# Tuning a helical minibinder against a CopZ zinc binding domain-containing protein

The binder covers a largely helical face near the C-terminus of its target, a CopZ zinc binding domain-containing protein from Anatilimnocola. Aromatic side chains sit there among arginines and lysines, and the footprint extends onto aspartate-rich loops near the N-terminus.

Target sequence: MNKAFTREPDADDVLCPKCGASGDAVPEAAVSSYVSAELRKKLSDTVYFCSTTSCPVAYFDAMEGAIEAAALNQPIYPKDPAAPICGCFGFKLEDIEDDAAEAVPRRIRELLAKSKSPAAHCSSAAPNGRCCLPEVQRLYFRLKSQASRG

Starting binder, 94 residues: NQEDIYLLMQIIYEDIYEELRRVERRVSRIRRRRKDDEEAEEEEKELEEEIEKVEKKMRYMMKIMMGMDPSDEEEGIDPEDLKIFEKIAKLMEQ

Modelled complex:
Amino acid sequence: MNKAFTREPDADDVLCPKCGASGDAVPEAAVSSYVSAELRKKLSDTVYFCSTTSCPVAYFDAMEGAIEAAALNQPIYPKDPAAPICGCFGFKLEDIEDDAAEAVPRRIRELLAKSKSPAAHCSSAAPNGRCCLPEVQRLYFRLKSQASRG
Amino acid sequence: NQEDIYLLMQIIYEDIYEELRRVERRVSRIRRRRKDDEEAEEEEKELEEEIEKVEKKMRYMMKIMMGMDPSDEEEGIDPEDLKIFEKIAKLMEQ
Repeated sequence: MNKAFTREPDADDVLCPKCGASGDAVPEAAVSSYVSAELRKKLSDTVYFCSTTSCPVAYFDAMEGAIEAAALNQPIYPKDPAAPICGCFGFKLEDIEDDAAEAVPRRIRELLAKSKSPAAHCSSAAPNGRCCLPEVQRLYFRLKSQASRG
Repeated sequence: NQEDIYLLMQIIYEDIYEELRRVERRVSRIRRRRKDDEEAEEEEKELEEEIEKVEKKMRYMMKIMMGMDPSDEEEGIDPEDLKIFEKIAKLMEQ
């Protein structure tokens, strides 16, 4: 039986103390890119990212500690939609919108070509420490579908 | 038509993406709670194998979107999923 298709709710989820969304653990290198060393001391060892656009909390821990996006070293996607989705190559939501408005997704193709070793860099440059390509492609299909419907 | 194909690809990709996110969360939680190594190690290995299967599906769909040949990703994809993906690939060719 494939466990991915029978997954049950997990009571151990770590929830954002403001909006209640569950978070995923973030590599320390990614946290360090956005959170000052002084603020980092206020959170426990494992840090989670809140990806809810409208929520002011960016990073939190299992002890209800939280750091708001306004206190970070730099703007952070998706709280600031103009911030890079992944800092490796400065790829932004605007680039995806432009690709969706054109016949060929040339910017996303270029990103794919540049990303031959992005995993280590994404683990330090992305807000959640994960490769941005899945999210970029997901957003592209969403925007392309919306544009085709008028 | 092309509009319907893009919507279909969006729906399918969103489902695969959410599957990836669910498995990644499970791995993260297991790594946090490891005290008795054997049972947790076994579950983590199973979940990592699930991640690899989901990643193949994502690469397949990504290659279709880019106009690339996805055949090198077919091994390991569940036959029922592959059947659906092949139909999408044909629709994209027209």

The binder's first helix runs from the target's Ser148, past Phe141, Arg138 and Pro134, to the loop around Asp12. Its second helix brings methionines up against the target's Leu112, Tyr140 and Phe141.

All structures and effects here are computed, not measured, and come from comparing predicted interfaces. Each round mutates the best binder so far, which I call the baseline.

## Round 1: Glu3Arg and Leu7Phe

With Glu3Arg and Leu7Phe, the design is expected to bind about as well as the start. Arg3 keeps the contact Glu3 makes with the target's Ser148 and also reaches Arg149. Phe7, like the leucine, only grazes the target's Ser145 and Arg149, so the ring finds little to do. Neither mutation is kept.

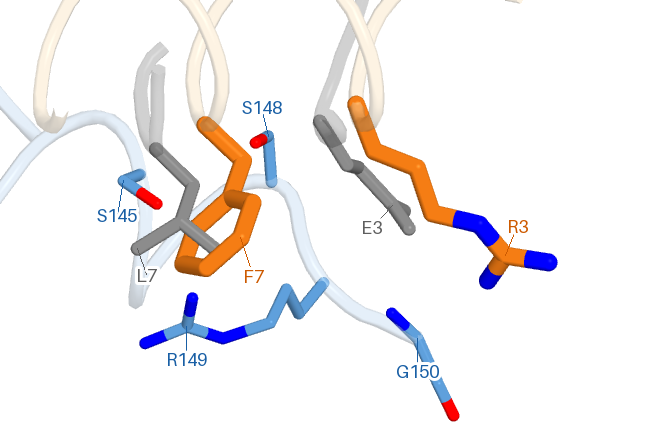
Glu3Arg and Leu7Phe near the target's Ser145, Ser148 and Arg149, with old side chains gray, new ones orange and target residues blue. Each close-up shows one of several predicted models, with close polar atoms joined by dashes; the text follows the consensus of the predictions, so the two can differ.

## Round 2: Glu3Arg and Glu14Arg

Pairing Glu3Arg with Glu14Arg also leaves predicted binding about level. Glu14 forms salt bridges with the target's Arg138 and Arg142, whereas Arg14 holds no steady contact, as you might expect among like charges. Arg3 is disengaged too, and the binder's Gln10 loses its hydrogen bond to the target's Ser145. The contacts don't explain why these losses cost so little. The baseline stays.

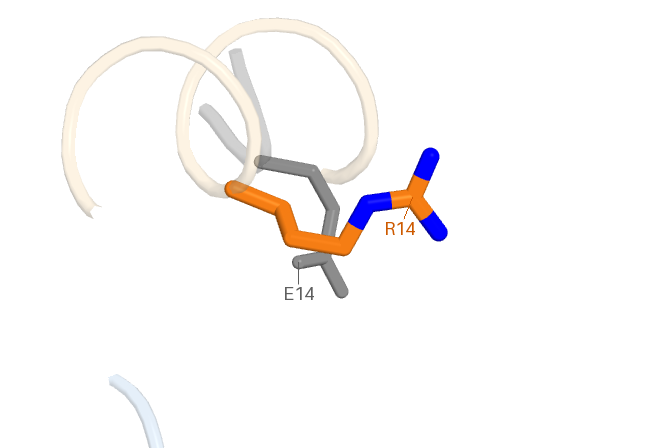
Glu14Arg, with the old binder laid onto the new pose and no target residue near enough to draw.

## Round 3: Glu3Arg and Tyr6Asp

Glu3Arg plus Tyr6Asp is expected to make a stronger binder. Arg3 again adds the target's Arg149 to its Ser148 contact. Tyr6 rests on the target's Lys144, and Asp6 keeps that contact while hydrogen bonding to Ser148. A small acid plausibly suits a site between a lysine and a serine, though neither mutation is tested alone. Both enter the baseline.

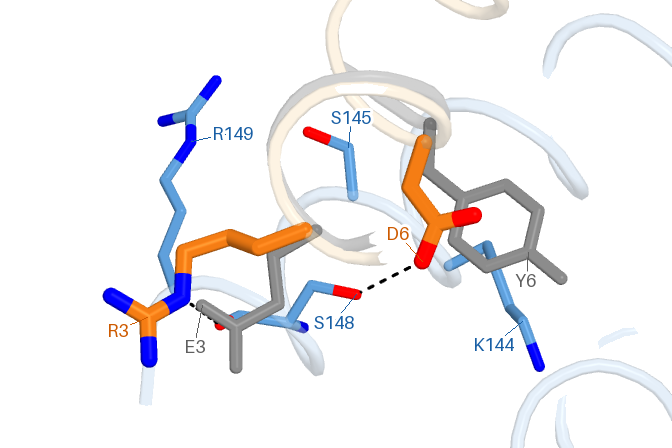
Tyr6Asp and Glu3Arg beside the target's Lys144, Ser145, Ser148 and Arg149.

## Round 4: Asp6Tyr and Gln10Glu

Asp6Tyr with Gln10Glu gives an essentially unchanged prediction. The restored tyrosine lies against the target's Lys144 and Ser145, without the hydrogen bond to Ser148. Glu10 behaves much like the similarly shaped glutamine, touching the target's Phe141 and Arg142 and hydrogen bonding to Ser145. Either Asp6 matters little or Glu10 makes up for its loss. Asp6 and Gln10 remain.

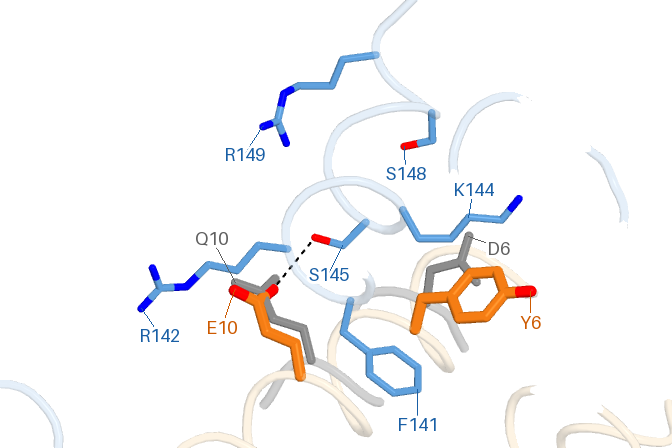
Gln10Glu and Asp6Tyr along the target's Phe141, Arg142, Lys144, Ser145 and Ser148.

## Round 5: Arg3Tyr and Ser28Gln

A stronger binder is expected from Arg3Tyr and Ser28Gln. Tyr3 covers the target's Ser145 as well as Ser148 and Arg149, and removes a positive charge from a basic neighborhood. Far along the same helix, Ser28 hardly reaches the target's Ala25, while the longer Gln28 meets Asp24 and Ala25 and hydrogen bonds to the Ala25 backbone.

The binder's Tyr13 also gains a hydrogen bond to the target's Gln137, although its Arg32 loses one to Tyr48. Either mutation could be responsible for the improvement, and both carry forward.

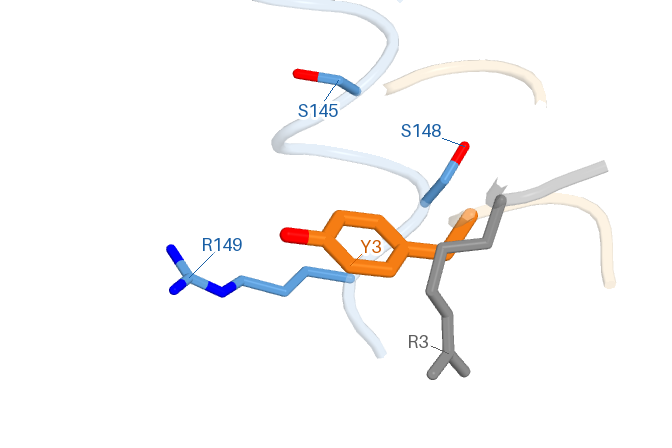
Arg3Tyr against the target's Ser145, Ser148 and Arg149.

## Round 6: Tyr3Ser and Arg21Trp

The Tyr3Ser and Arg21Trp variant is expected to be a much weaker binder. Ser3 retains none of the tyrosine's contacts. Trp21 leans on the target's Arg7, giving up the salt bridge from Arg21 to the target's Asp24. The binder shifts, and its Asp6 leaves the target's Ser148. Relieving the like-charge pairing of Arg21 with the target's Arg130 apparently cannot offset all this, and both mutations are dropped.

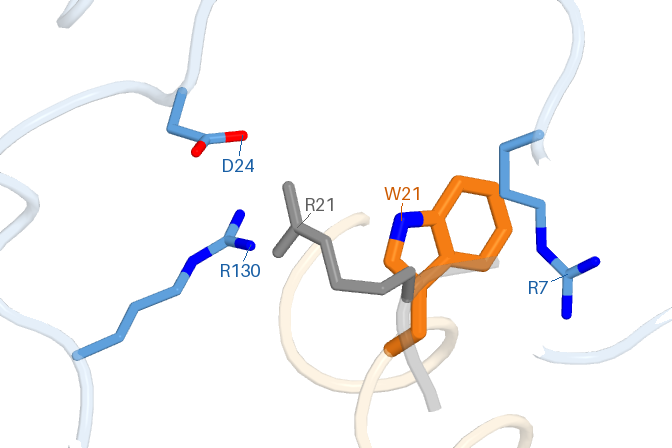
Arg21Trp among the target's Arg7, Asp24 and Arg130.

## Round 7: Gln2Tyr and Tyr17Gln

Gln2Tyr and Tyr17Gln together are expected to weaken binding sharply. Position 2 goes from brushing the target's Ser148 to no stable contact. Tyr17 spans the target's Pro134 and Arg138 and hydrogen bonds to Glu135, but Gln17 engages only Pro134, with a hydrogen bond to its backbone. The pose moves and the binder's Tyr3 comes away. Since position 2 contributes so little, the missing ring is the likelier cause. The baseline holds.

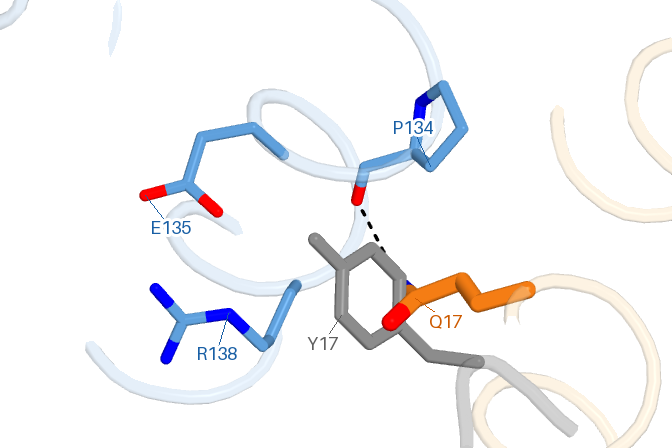
Tyr17Gln next to the target's Pro134, Glu135 and Arg138.

## Round 8: Tyr3Leu

Tyr3Leu alone is expected to be neither a stronger nor a weaker binder. Leucine still meets the target's Ser148 and Arg149, giving up Ser145. This suggests that position 3 can work without a ring or hydroxyl if the side chain reaches the end of the target helix. Tyr3 stays.

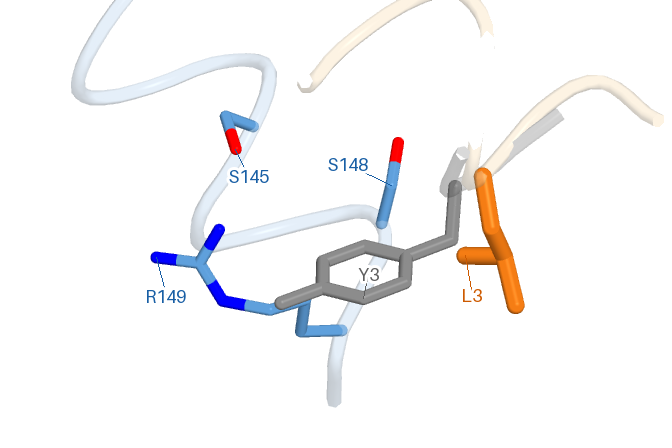
Tyr3Leu beside the target's Ser145, Ser148 and Arg149.

## Round 9: Met62His and Met68Glu

Expected binding holds steady with Met62His and Met68Glu. On the second helix, His62 occupies the methionine's place against the target's Leu112 and Gln137 and adds a hydrogen bond to Gln137, so the site seems to accept some polarity. In the following loop, Met68 only skims the target's Arg109, and Glu68 makes no lasting contact despite its complementary charge. Neither is adopted.

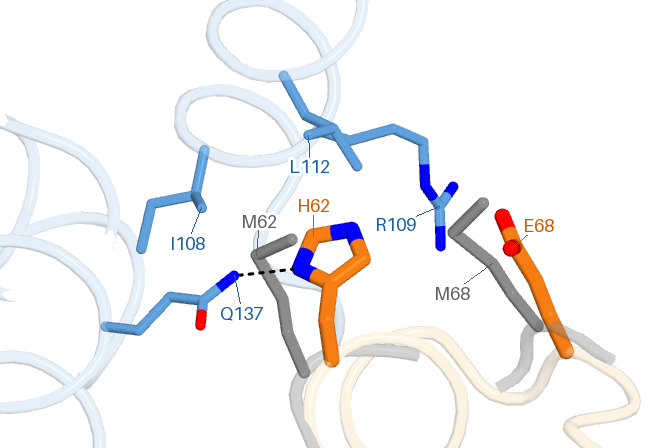
Met62His and Met68Glu near the target's Ile108, Arg109, Leu112 and Gln137.

## Round 10: Tyr13Glu and Tyr17Glu

Introducing Tyr13Glu and Tyr17Glu yields what is expected to be a far weaker binder. Tyr13 lies across the target's Gln137, Arg138 and Phe141, hydrogen bonding to Gln137 and the Pro134 backbone. Glu13 touches just Gln137, and Glu17 just Pro134. The binder moves, and Tyr3 loses its hold.

Acids might look attractive beside the target's Arg138, yet neither pairs with it. I infer that this stretch favors broad rings over extra negative charge. Both tyrosines stay.

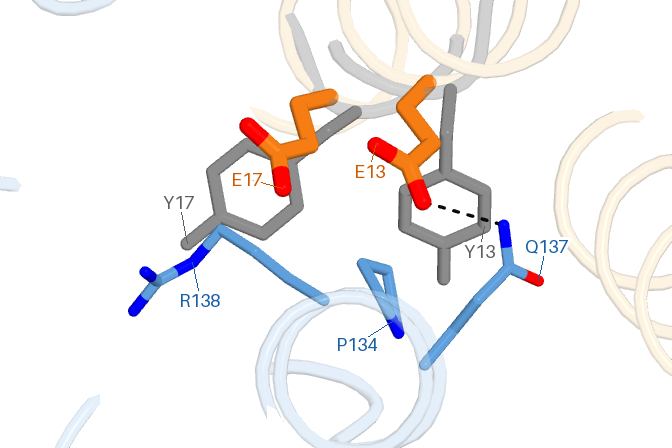
Tyr13Glu and Tyr17Glu by the target's Pro134, Gln137 and Arg138, with the old binder laid onto the new pose.

## Round 11: Glu14Arg and Arg32Val

Combining Glu14Arg with Arg32Val brings a large drop in expected binding strength. Arg14 again forfeits the salt bridges to the target's Arg138 and Arg142. The short, nonpolar Val32 cannot reproduce the hydrogen bond from Arg32 to the target's Asp12 backbone, and the binder's Arg29 slips off Asp12 as well.

Glu14Arg is tolerated in round 2, so the cause may be Val32, the combined losses or the different baseline. Both are discarded.

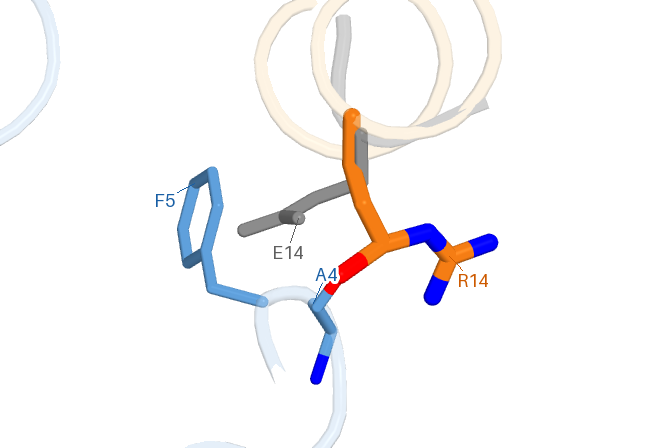
Glu14Arg with the target's Ala4 and Phe5, the old binder laid onto the new pose.

## Round 12: Glu18Asp and Arg25Glu

For Glu18Asp with Arg25Glu, the expectation is a much weaker binder. Position 18 goes from no regular contact to a glancing one with the target's Thr6. Arg25 only just reaches the target's Asp24, whereas Glu25 forms a salt bridge with Arg7. That looks good locally, but the pose shifts and the binder's Tyr3 and Asp6 both lose the target's Ser145. The new pairing may favor a poorer overall placement. The baseline is unchanged.

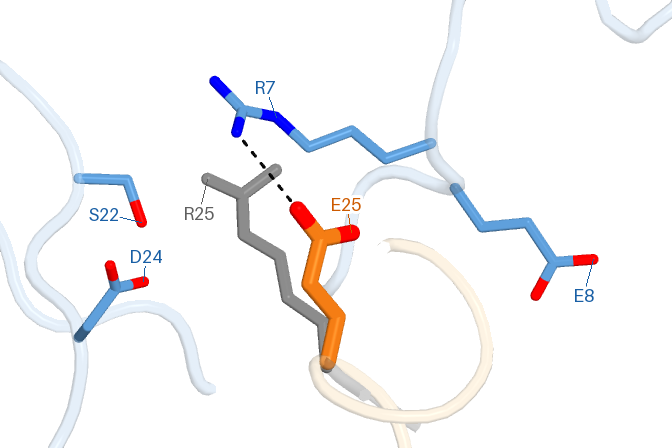
Arg25Glu near the target's Arg7, Glu8, Ser22 and Asp24.

## Round 13: Met65Tyr

Met65Tyr is expected to give a stronger binder, and as a lone mutation it earns the credit. Both side chains sit on the target's Tyr140 and Phe141, but a flat, rigid ring probably fits this aromatic pair better than a flexible methionine. Elsewhere, the binder's Tyr17, Glu24 and Arg29 settle against the target's Glu135, Arg130 and Asp10, respectively, while Met66 leaves Ile108. Tyr65 joins the baseline.

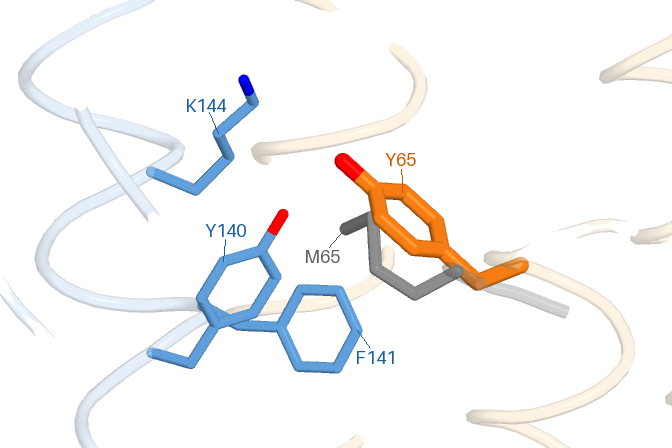
Met65Tyr beside the target's Tyr140, Phe141 and Lys144.

## Round 14: Asp6Leu

Asp6Leu makes no clear difference to predicted binding. Leucine keeps the contact with the target's Lys144 but cannot hydrogen bond to Ser148, while the binder's Tyr65 picks up a hydrogen bond to the target's Tyr140. As in round 4, the aspartate looks replaceable, which cautions against attributing round 3 to its hydrogen bond alone. Asp6 is retained.

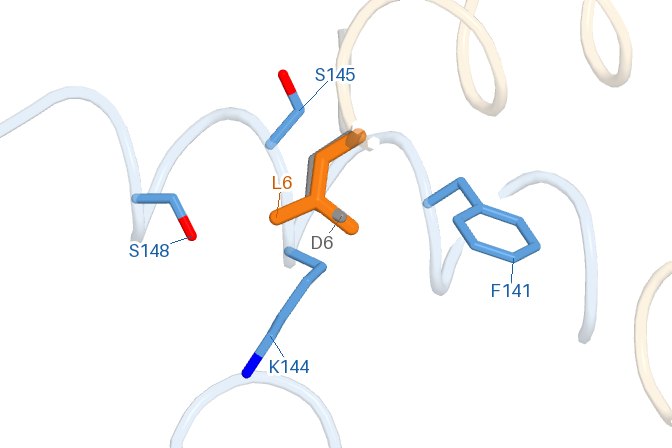
Asp6Leu near the target's Phe141, Lys144, Ser145 and Ser148.

## Round 15: Met9Lys and Tyr13Gln

With Met9Lys and Tyr13Gln, the design is expected to be a considerably weaker binder. Met9 rests on the target's Phe141, but the charged Lys9 finds no steady partner. Gln13 preserves the hydrogen bond to the target's Gln137 and the Phe141 contact, yet loses Arg138. The pose changes, detaching Tyr3. Nonpolar coverage of this patch seems important, though the two mutations can't be separated. Neither is kept.

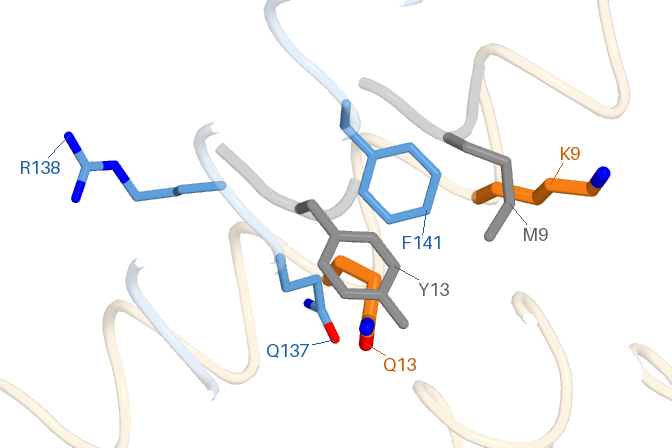
Tyr13Gln and Met9Lys facing the target's Gln137, Arg138 and Phe141.

## Round 16: Gln10Pro and Glu24Arg

Gln10Pro and Glu24Arg are expected to bind on a par with the baseline. Pro10 keeps only the target's Phe141, losing Arg142 and the Ser145 hydrogen bond. Arg24 replaces a salt bridge to the target's Arg130 with a like-charge contact. A new salt bridge from the binder's Arg25 to the target's Asp24 may compensate, but the contacts don't fully explain such tolerance, especially of a proline within a helix. The baseline stands.

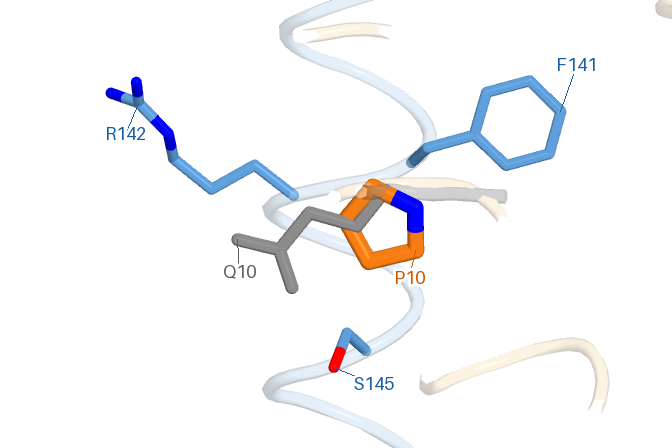
Gln10Pro beside the target's Phe141, Arg142 and Ser145.

## What this target wants from a binder

The best design comes from round 13. It carries Glu3Tyr, Tyr6Asp, Ser28Gln and Met65Tyr, and is expected to be a much stronger binder than the start, with a confidently predicted interface.

Final binder: NQYDIDLLMQIIYEDIYEELRRVERRVQRIRRRRKDDEEAEEEEKELEEEIEKVEKKMRYMMKIYMGMDPSDEEEGIDPEDLKIFEKIAKLMEQ

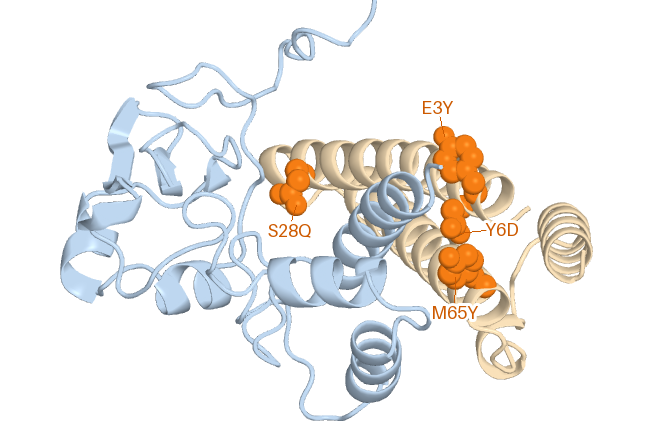
The final complex, with the target pale blue, the binder pale orange and the side chains that differ from the start as orange spheres.

The predictions favor aromatic and nonpolar coverage of the target helix from Pro134 to Phe141. Binder Tyr13 and Tyr17 flank the target's Arg138, Met9 covers Phe141, and Tyr65 meets Tyr140 and Phe141. Tyr65 has the most direct support, since the others are only changed in pairs.

At the ends of the first helix, the predictions favor side chains with reach: tyrosine or leucine at position 3 for the target's Ser148 and Arg149, glutamine at 28 for Ala25, and arginine at 32 for the Asp12 backbone. Binder Arg21 and Glu14 supply salt bridges worth keeping by default, while positions 6, 10, 24 and 62 appear more forgiving.

The main thing to avoid is trading the central tyrosines for glutamine or glutamate, since every variant that does so is predicted to bind far more weakly. Be wary, too, of judging a mutation by one new salt bridge or hydrogen bond. Most of the large predicted losses come with a shifted pose that loosens the start of the binder's first helix.